The target is a resolvase/invertase-type recombinase catalytic domain-containing protein from Euryarchaeota.

Target sequence: MQPKNEELLKFEGIISELKRRDIVVLTHRPTRWGYVVDAVIPSEKVVILKMPDFFKFGVAMRMLQDLTTKLNGDGYQVLMMPRRKMNAEQISAFCDEISVKSPVLAA

Starting nanobody sequence: EVQLVESGGGLVQPGRSLTLSCAASGFSISMMILGWYRQAPGKQRELVAAIYYDETGYADSVKGRFTISRDNAKNSIYLQMNSLRPEDTALYYCAALRIRNWQWYWGQGTQVTVSS

This is the structural model for those sequences.
């Protein structure tokens, strides 16, 4: 059972935590390629996407690759919000990834 | 150094079970799409199972028989393979994908051979 209210609450939780950190977030932003992204954090050059059902439609992985490649070309990196429930600590950890720039340099 | 190292492959009889393990070092598997791929001789590498956080997906040919799991504390990925069939014979690769910049990490593979 995965009601839409839980996904909305997770997304709002992330947005609220970013606001608490004084980070500007823009939501539901169209791109010039026809995709609509769930959030943009211009100061960090990060885009947040909600996780698609990536095994019902093989197309989802191809679309993610296409969009990510295009966003990377504009200097943006992509984080994907999981579908599972997230408590406050998990939301904080997700937001840490947004605030800390660590592109291909991880490990 | 950045590595994925598979283990647990071998020769098994049809109907038996096998567990593959993959240890990651030099990077955290958190927030990555993790998967197992396989490649039989003369065939293209194919996705077997994938996991992102707690969301899993499986190829139709293995659904109900294989289970992917992860242990973030051990920085490790697992594939439980039950009811093995000769057509599961392949070189199995552990893979991790960092969505942020579409960066792949691959292991070198572990051989699974299912034969009478």
């Amino acid at each position: 059972m995965q009601p839409k209210n839980e996904e909305l609450l997770k997304f709002e939780g992330i947005i609220s935590e970013l606001k608490r950190r004084d980070i500007v977030v823009l939501t539901h932003r169209p791109t010039r390629w026809g995709y609509v992204v769930d959030a943009v954090i211009p100061s960090e050059k990060v885009v947040i996407l909600k996780m698609p059902d990536f095994f019902k439609f093989g197309v989802a992985m191809r679309m993610l690759q296409d969009l990510t490649t295009k966003l990377n070309g504009d200097g943006y990196q992509v984080l994907m919000m999981p579908r599972r429930k997230m408590n406050a600590e998990q939301i904080s950890a997700f937001c840490d990834e947004i605030s800390v720039k660590s592109p291909v340099l991880a490990a | 150094e950045v590595q994925l190292v598979e283990s647990g492959g071998g020769l098994v009889q049809p109907g038996r079970s096998l567990t593959l393990s993959c240890a990651a070092s030099g990077f955290s598997i958190s927030m990555m799409i993790l998967g197992w791929y396989r490649q039989a001789p003369g065939k293209q590498r194919e996705l077997v199972a994938a996991i992102y956080y707690d969301e899993t997906g499986y190829a139709d040919s293995v659904k109900g028989r294989f289970t992917i799991s992860r242990d973030n504390a051990k920085n490790s990925i697992y594939l439980q393979m039950n009811s093995l069939r000769p057509e599961d014979t392949a070189l199995y690769y552990c893979a991790a994908l960092r969505i942020r910049n579409w960066q792949w990490y691959w292991g070198q593979g572990t051989q699974v051979t299912v034969s009478s």

Every structure and binding effect described here is a computational prediction, not a measurement.

## Mutant 1: Met31Phe/Glu55Asp

Numbering each chain sequentially, binder Met31 in CDR1 rests against target Phe94 and Glu97. Binder Glu55 in CDR2 touches target Met51 and forms a salt bridge with Arg83, but sits near the like-charged Asp53.

Predicted binding improves, and this becomes the working design. Phe31 meets target Ala93 and Glu97, while Asp55 hydrogen-bonds to the target backbone at Arg83 and Arg84. The shorter acid may suit this loop and ease repulsion, though either change could be responsible.

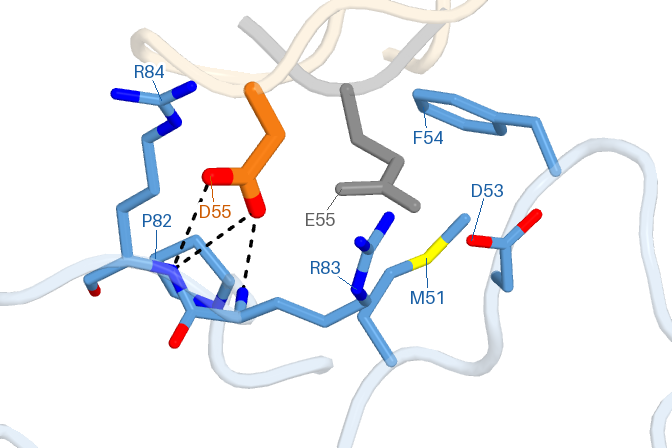
Glu55Asp, with the old side chain gray, the new one orange, and target residues including Asp53, Arg83 and Arg84 blue. Here and below, any dashes link polar atoms that lie close in one sampled model; some don't hold up in repeat predictions, and the text doesn't count them.

## Mutant 2: Asp55Arg/Ala59Lys/Trp102Tyr

Binder Asp55 holds the target's Pro82–Arg84 loop, and Ala59 grazes target Phe55. In CDR3, Trp102 lies along a target helix at Met61, Leu64, Gln65 and Thr68.

With these changes, binding is likely to be far poorer. No reliable complex emerges, but placing arginine beside two target arginines plausibly causes repulsion.

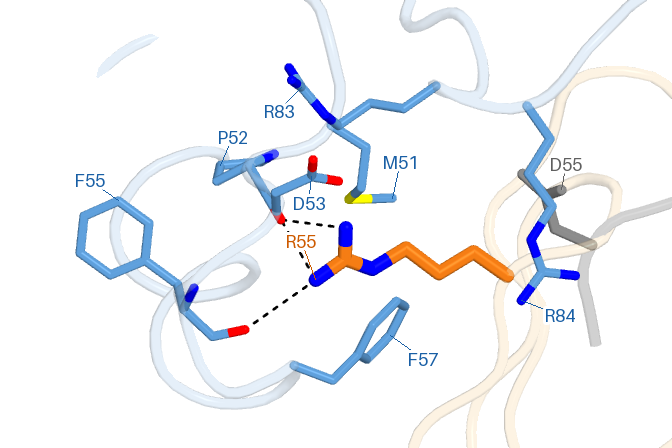
Asp55Arg, with target Asp53, Arg83 and Arg84.

## Mutant 3: Tyr52Gly/Gly57Gln/Arg100Thr

Binder Tyr52 sits among target Met51, Phe54, Met80 and Pro82, and Gly57 brushes target Phe54 and Phe55. Binder Arg100 forms a salt bridge with target Glu97 amid a web of hydrogen bonds.

Modelling suggests much poorer binding, with no dependable placement of the nanobody. Removing both an aromatic ring and a charge pair probably strips away too much.

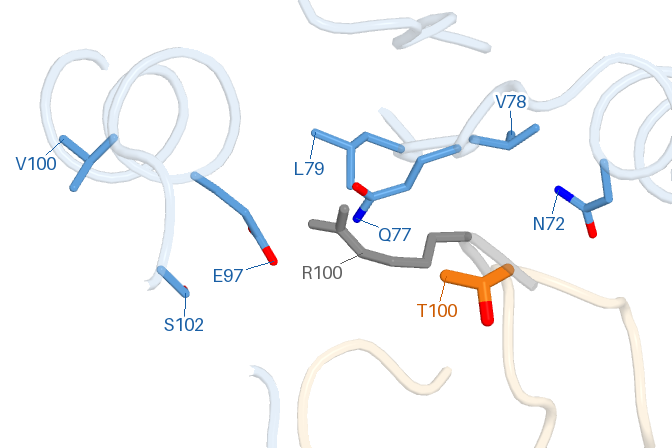
Arg100Thr, with target Gln77, Val78 and Glu97.

## Mutant 4: Tyr52Asp/Trp102Leu

Binder Tyr52 covers its nonpolar patch and hydrogen-bonds to the backbone of target Met80, while Trp102 covers the target helix around Leu64.

The predicted effect on binding is severely detrimental. The binding geometry is uncertain, but burying a charge among those greasy side chains is likely to be costly.

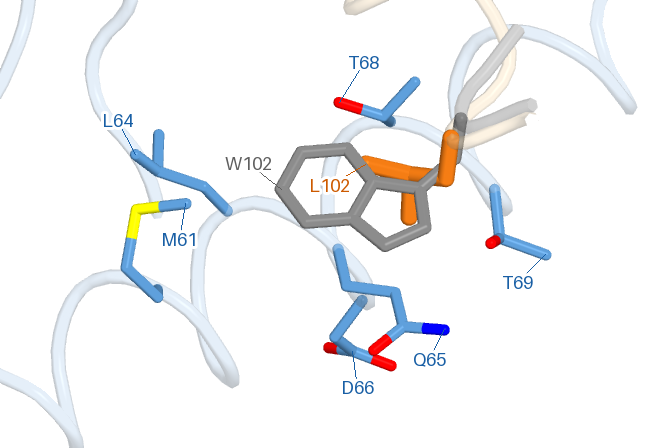
Trp102Leu laid onto the earlier design's pose, with target Met61, Leu64, Gln65 and Thr68.

## Mutant 5: Tyr53Phe/Trp102Phe

Binder Tyr53 touches target Pro82 and Met86, and Trp102 spans the target helix from Met61 to Thr68.

By the model's reckoning, this mutant binds about as well as the working design, which stays. Phe53 gives up target Met86 and Phe102 gives up target Met61, suggesting that neither contact is essential.

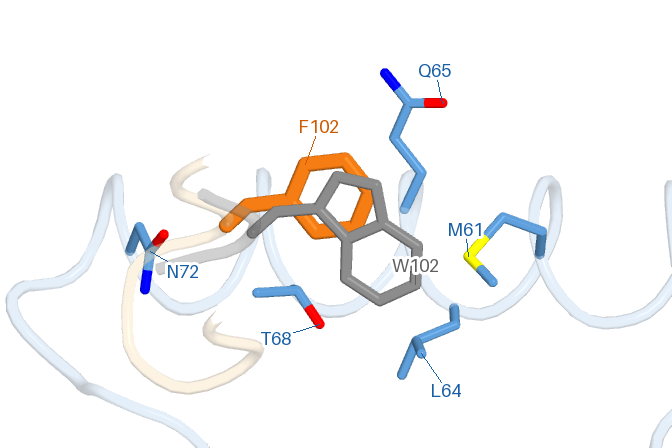
Trp102Phe, with target Met61, Leu64, Thr68 and Asn72.

## Mutant 6: Gly57Val/Trp102Phe

Binder Gly57, lacking a side chain, only skims target Phe54 and Phe55. Binder Trp102 still lies on the helix.

Relative to the working design, predicted binding improves, and both changes are kept. Val57 nestles against target Phe54 and Phe57, Phe102 stays on the helix, and binder Ile33 now reaches target Phe57, Met61 and Met80. Since Phe102 was part of a neutral pair in mutant 5, the added nonpolar packing around Val57 is the likelier cause, though it is never tested alone.

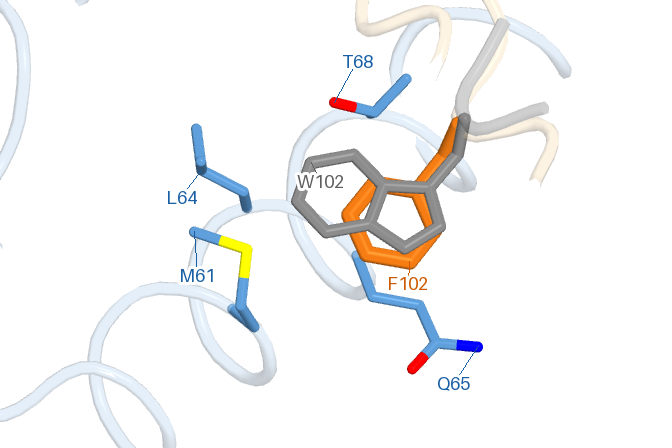
Trp102Phe, with target Met61, Leu64, Gln65 and Thr68.

## Mutant 7: Met32His/Tyr52His

Binder Met32 has no lasting contact with the target, whereas Tyr52 fills the patch around target Met80.

If both become histidine, binding is likely to be comparable, and the working design stands. His52 retains target Met51 and Met80 without the hydrogen bond, so a smaller ring seems adequate here.

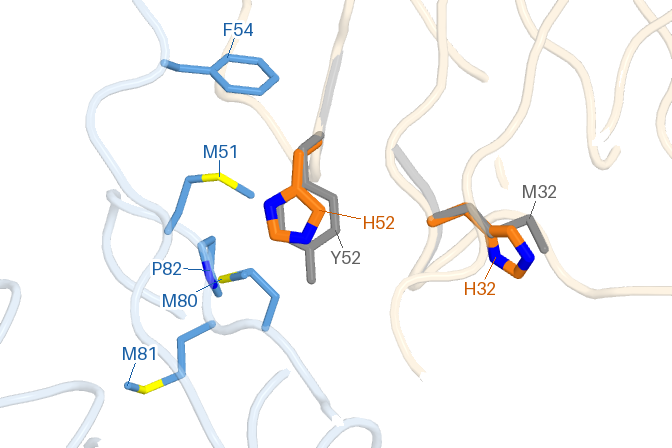
Tyr52His and Met32His, with target Met51, Phe54, Met80 and Pro82.

## Mutant 8: Tyr52Phe/Tyr53Leu

Both binder tyrosines touch target Pro82, with Tyr52 also bonding to the target backbone and Tyr53 reaching target Met86.

The calculation suggests poorer binding. Phe52 loses the hydrogen bond and target Phe54, and Leu53 keeps only target Pro82. Similar losses were tolerated in mutants 5 and 7, so the contacts alone don't explain this result.

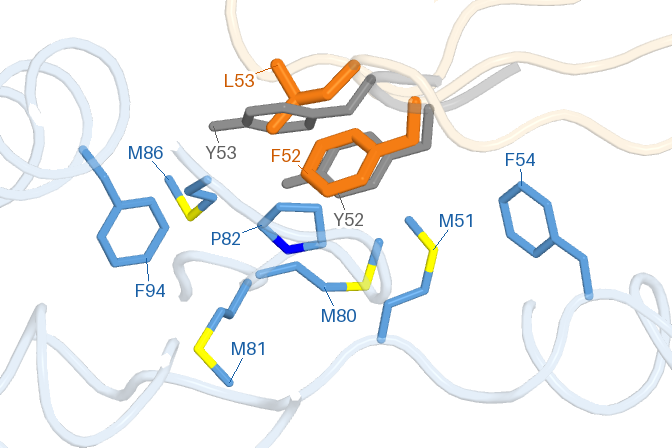
Tyr52Phe and Tyr53Leu, with target Phe54, Met80, Pro82 and Met86.

## Mutant 9: Tyr53Phe/Arg100Leu/Phe102Trp

Binder Tyr53 touches target Pro82 and Met86, Arg100 engages target Gln77 and Glu97, and Phe102 sits on the helix.

The computed effect is strongly detrimental. Leu100 keeps its backbone hydrogen bonds to target Asn72 and Val78 but loses the salt bridge and side-chain hydrogen bonds. That is the probable cause, since Phe53 and Trp102 were each accommodated earlier.

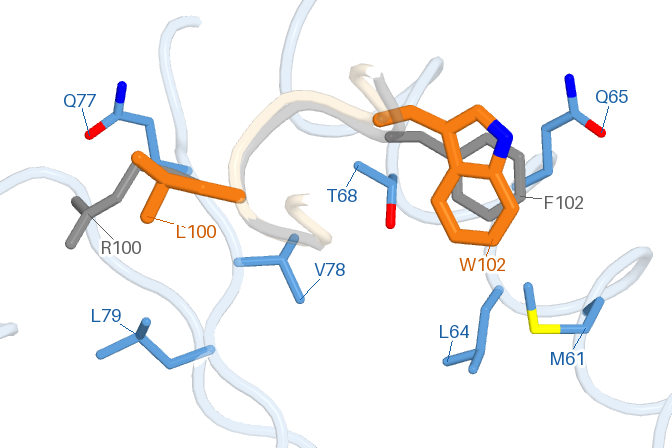
Arg100Leu and Phe102Trp, with target Leu64, Thr68, Gln77 and Leu79.

## Mutant 10: Ile51Pro/Leu97Ile/Trp104Ser

Binder Ile51 makes no consistent target contact, and binder Leu97 and Trp104 merely graze target Met61.

The model rates this a far weaker binder and cannot place it with confidence. The damage may be internal, as proline can disrupt a strand and the other two positions may support CDR3.

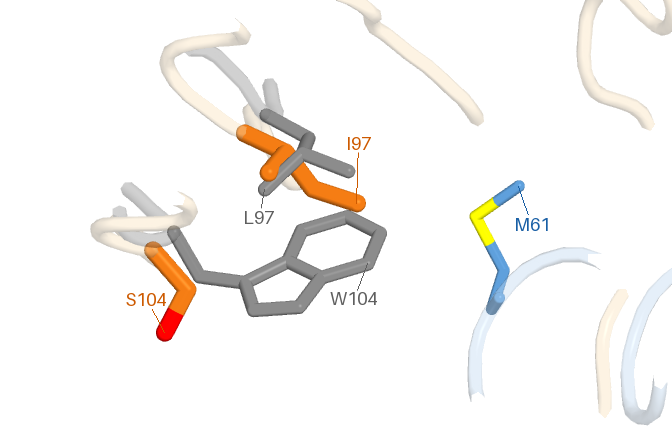
Leu97Ile and Trp104Ser laid onto the earlier design's pose, with target Met61.

## Mutant 11: Phe31Tyr/Ile99Thr

Binder Phe31 leans on target Ala93 and Glu97, and Ile99 on the target strand at Val78 and Met80.

Predicted binding deteriorates. Tyr31 loses target Ala93, and Thr99 trades packing against target Val78 for a hydrogen bond to its backbone. Binder Ile33 also leaves its nonpolar partners for target Met51. The added polarity appears a poor exchange for close hydrophobic fit.

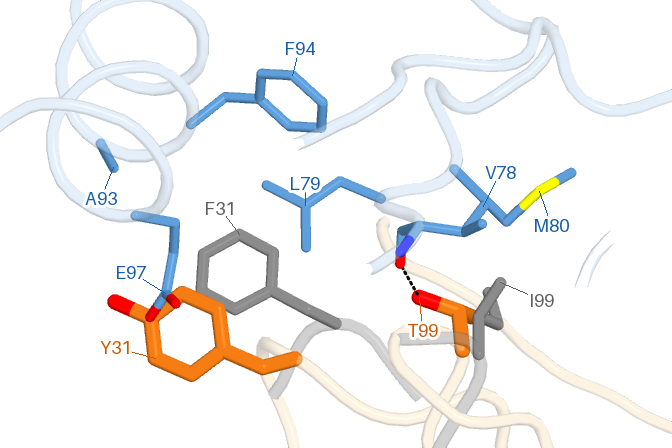
Ile99Thr and Phe31Tyr, with target Val78, Met80, Ala93 and Glu97.

## Mutant 12: Asp54Glu/Arg98Glu/Asn101Val

Binder Asp54 scarcely reaches target Arg84, Arg98 has no steady partner, and Asn101 brushes target Thr68 and Asn72.

With these changes, binding is likely to be better, and all three enter the working design. The longer Glu54 forms a salt bridge with target Arg84, while Val101 tucks against target Gln77, Ser102, Val104 and Leu105. Glu98 only skims target Ser102. Both the charge pair and the new packing plausibly help, but their shares can't be separated.

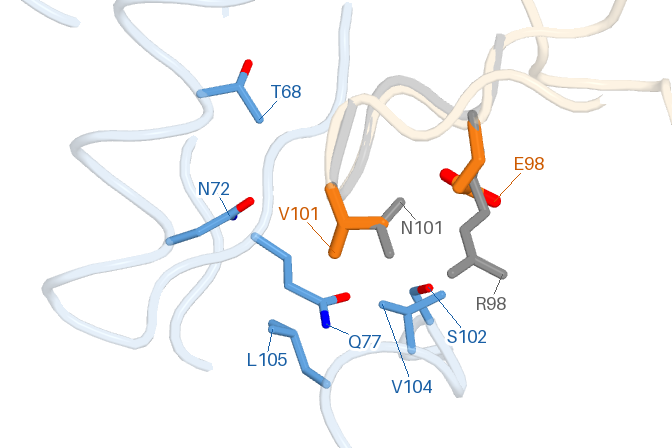
Asn101Val and Arg98Glu, with target Gln77, Ser102, Val104 and Leu105.

## Mutant 13: Tyr53Phe/Val101Ile/Phe102Met

Binder Tyr53 touches target Pro82, Val101 sits against the target's C-terminal segment, and Phe102 now spans target Met61 to Thr68.

Modelling points to poorer binding. Ile101 gains target Asn72 but loses Ser102 and Leu105, and Met102 loses target Met61. Both replacements are nonpolar, so shape is the likelier problem.

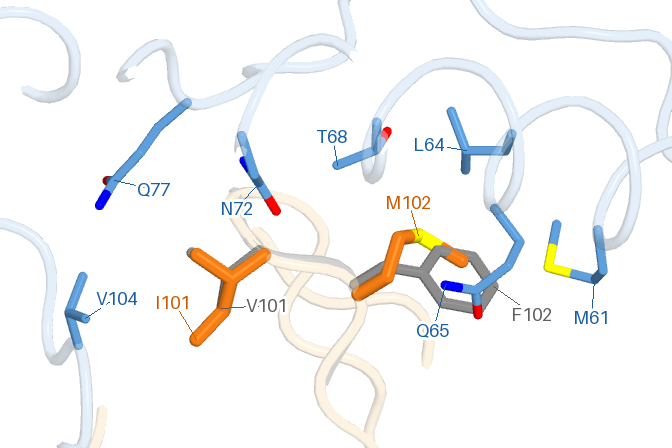
Val101Ile and Phe102Met, with target Met61, Leu64, Asn72 and Val104.

## Mutant 14: Asp55Lys/Arg100Lys

Binder Asp55 touches target Met51 and Arg83. Binder Arg100 pairs with target Glu97 and lies against Gln77, Leu79 and the Val100–Ser102 loop.

The predicted effect is heavily detrimental. Lys100 preserves the salt bridge and hydrogen bonds but sheds most of that packing, while Lys55 leaves target Arg83. Repulsion at binder position 55, loss of arginine's broad tip, or both may be responsible.

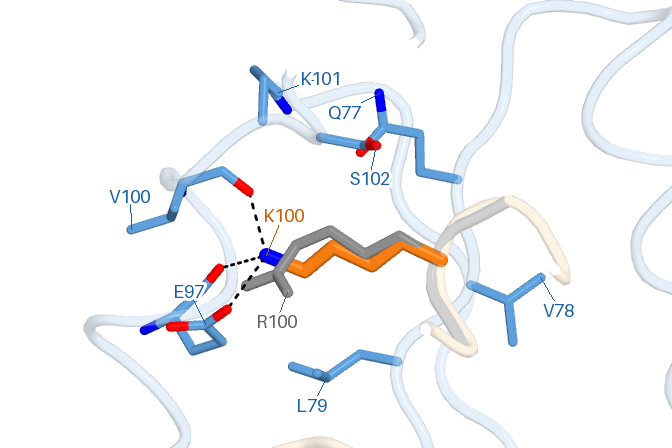
Arg100Lys, with target Gln77, Leu79, Glu97 and Val100.

## Mutant 15: Phe31Leu/Val101Asn/Trp104Leu

Binder Phe31 meets target Ala93 and Glu97, Val101 holds the patch around target Val104, and Trp104 lightly touches target Phe57 and Met61.

By the model's reckoning, this is a much weaker binder. Leu31 loses target Ala93, Asn101 makes only glancing contacts, and Leu104 has no stable partner. Thinner packing at all three sites probably adds up.

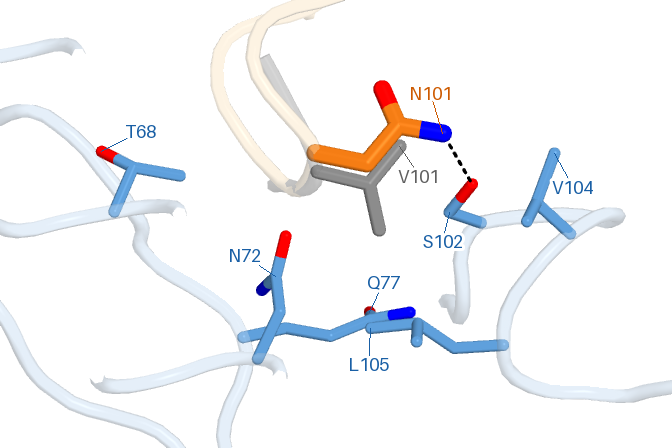
Val101Asn, with target Asn72, Ser102, Val104 and Leu105.

## Mutant 16: Tyr53Val/Ile99Leu/Val101Asp

Binder Tyr53 rests on target Pro82, Ile99 on target Val78 and Met80, and Val101 on the C-terminal patch.

Against the working design, computed binding deteriorates. Val53 keeps its contact, but Leu99 loses target Val78 and Asp101 hardly engages. As with asparagine, a polar side chain seems ill suited to that partly greasy patch.

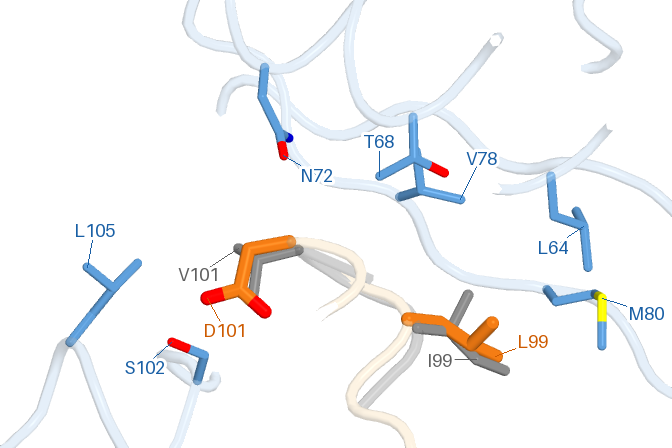
Val101Asp and Ile99Leu, with target Val78, Met80, Ser102 and Leu105.

## Mutant 17: Ile99His/Arg100Val

Binder Ile99 and Arg100 together grip the target strand from Gln77 to Met80, with the arginine also reaching target Glu97.

If both are replaced, binding is likely to be far poorer. There is no trustworthy pose to inspect, but losing the salt bridge along with neighbouring packing could unseat CDR3.

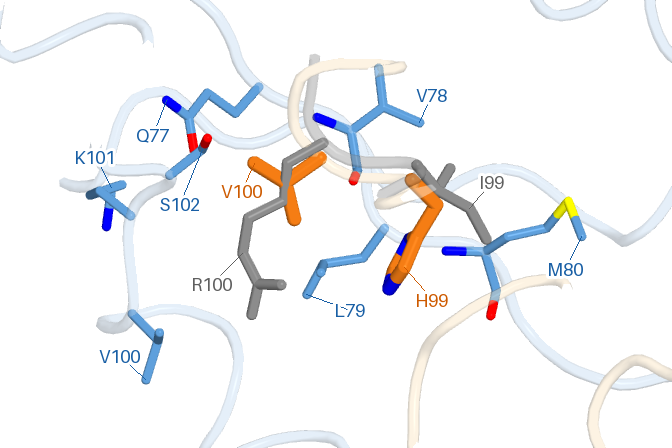
Arg100Val and Ile99His laid onto the earlier design's pose, with target Gln77, Val78, Leu79 and Met80.

## Mutant 18: Val57Trp/Phe102Trp

Binder Val57 contacts target Phe54 and Phe57, and Phe102 lies on the helix.

The prediction is poorer binding. Trp102 keeps the same partners, whereas Trp57 swaps target Phe54 for Met51. Binder Ile33 and Tyr52 lose target Phe54 too, hinting that the bulky Trp57 disturbs the cluster.

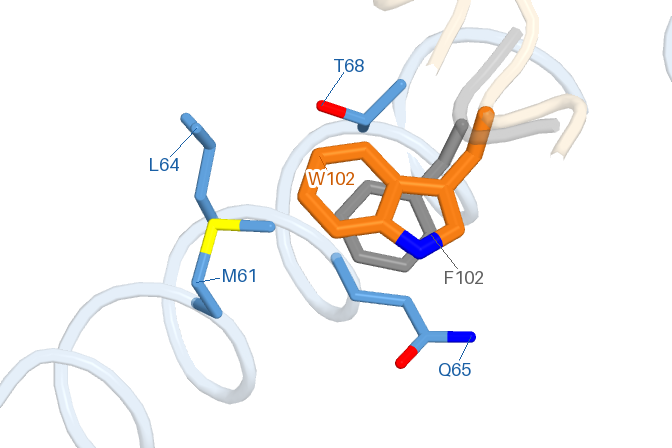
Phe102Trp, with target Met61, Leu64, Gln65 and Thr68.

## Mutant 19: Tyr52Trp/Ile99Tyr

Binder Tyr52 and Ile99 both press on target Met80, with the tyrosine also bonding to its backbone.

The modelled effect is sharply detrimental. Trp52 loses that bond and target Phe54, Met80 and Pro82, touching only target Met51 and Arg83. Tyr99 shifts from target Val78 to Leu79. The larger rings probably overcrowd the centre of the interface.

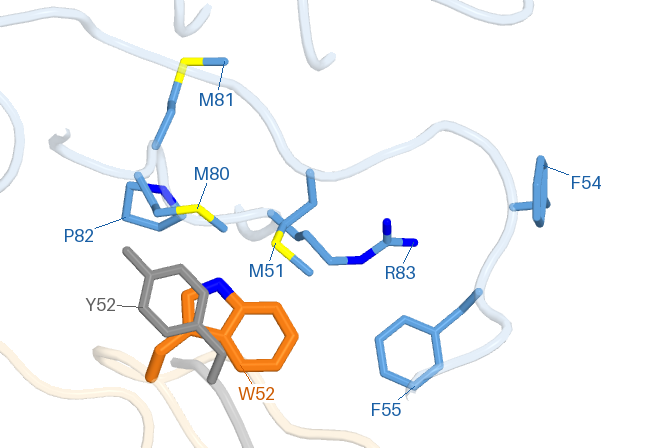
Tyr52Trp, with target Met51, Phe54, Met80, Pro82 and Arg83.

## What this target wants

The best design is mutant 12, which carries Met31Phe/Asp54Glu/Glu55Asp/Gly57Val/Arg98Glu/Asn101Val/Trp102Phe and is predicted to bind far better than the starting nanobody.

Final sequence: EVQLVESGGGLVQPGRSLTLSCAASGFSISFMILGWYRQAPGKQRELVAAIYYEDTVYADSVKGRFTISRDNAKNSIYLQMNSLRPEDTALYYCAALEIRVFQWYWGQGTQVTVSS

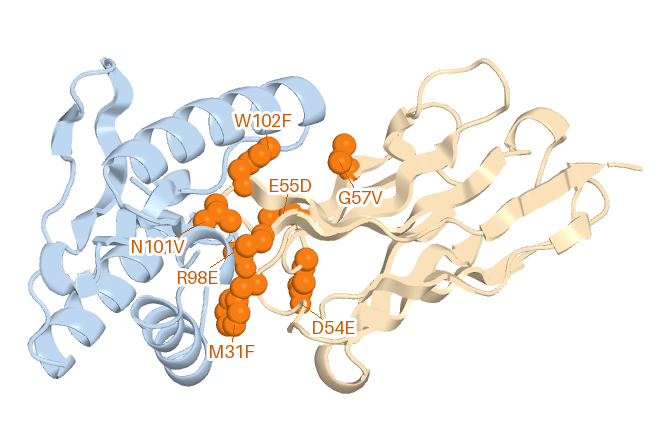
The final complex, with the target pale blue, the binder pale orange, and side chains that differ from the start as orange spheres.

The predictions favor a snug nonpolar centre, with binder Ile33, Tyr52, Val57 and Ile99 covering the surface around target Phe54, Phe57, Val78 and Met80. Binder position 52 suits tyrosine and tolerates histidine, while 57 and 99 suit compact, branched side chains.

In CDR3, they favor Arg100, which combines a salt bridge to target Glu97 with hydrogen bonds and broad packing. Every mutant that replaces it, even with lysine, fares far worse. Beside it, binder position 101 suits valine and 102 suits phenylalanine or tryptophan. At the edges, the preference is for binder Phe31 against target Ala93 and Glu97, and for acids at binder positions 54 and 55 facing target Arg83 and Arg84.

The predictions disfavor positive charge at binder position 55, polar residues at 99 or 101, oversized rings at 52, 57 or 99, and removal of the ring at 52. Residues that may support the nanobody's own fold also deserve care. Because every mutant combines changes, each of these preferences remains an inference.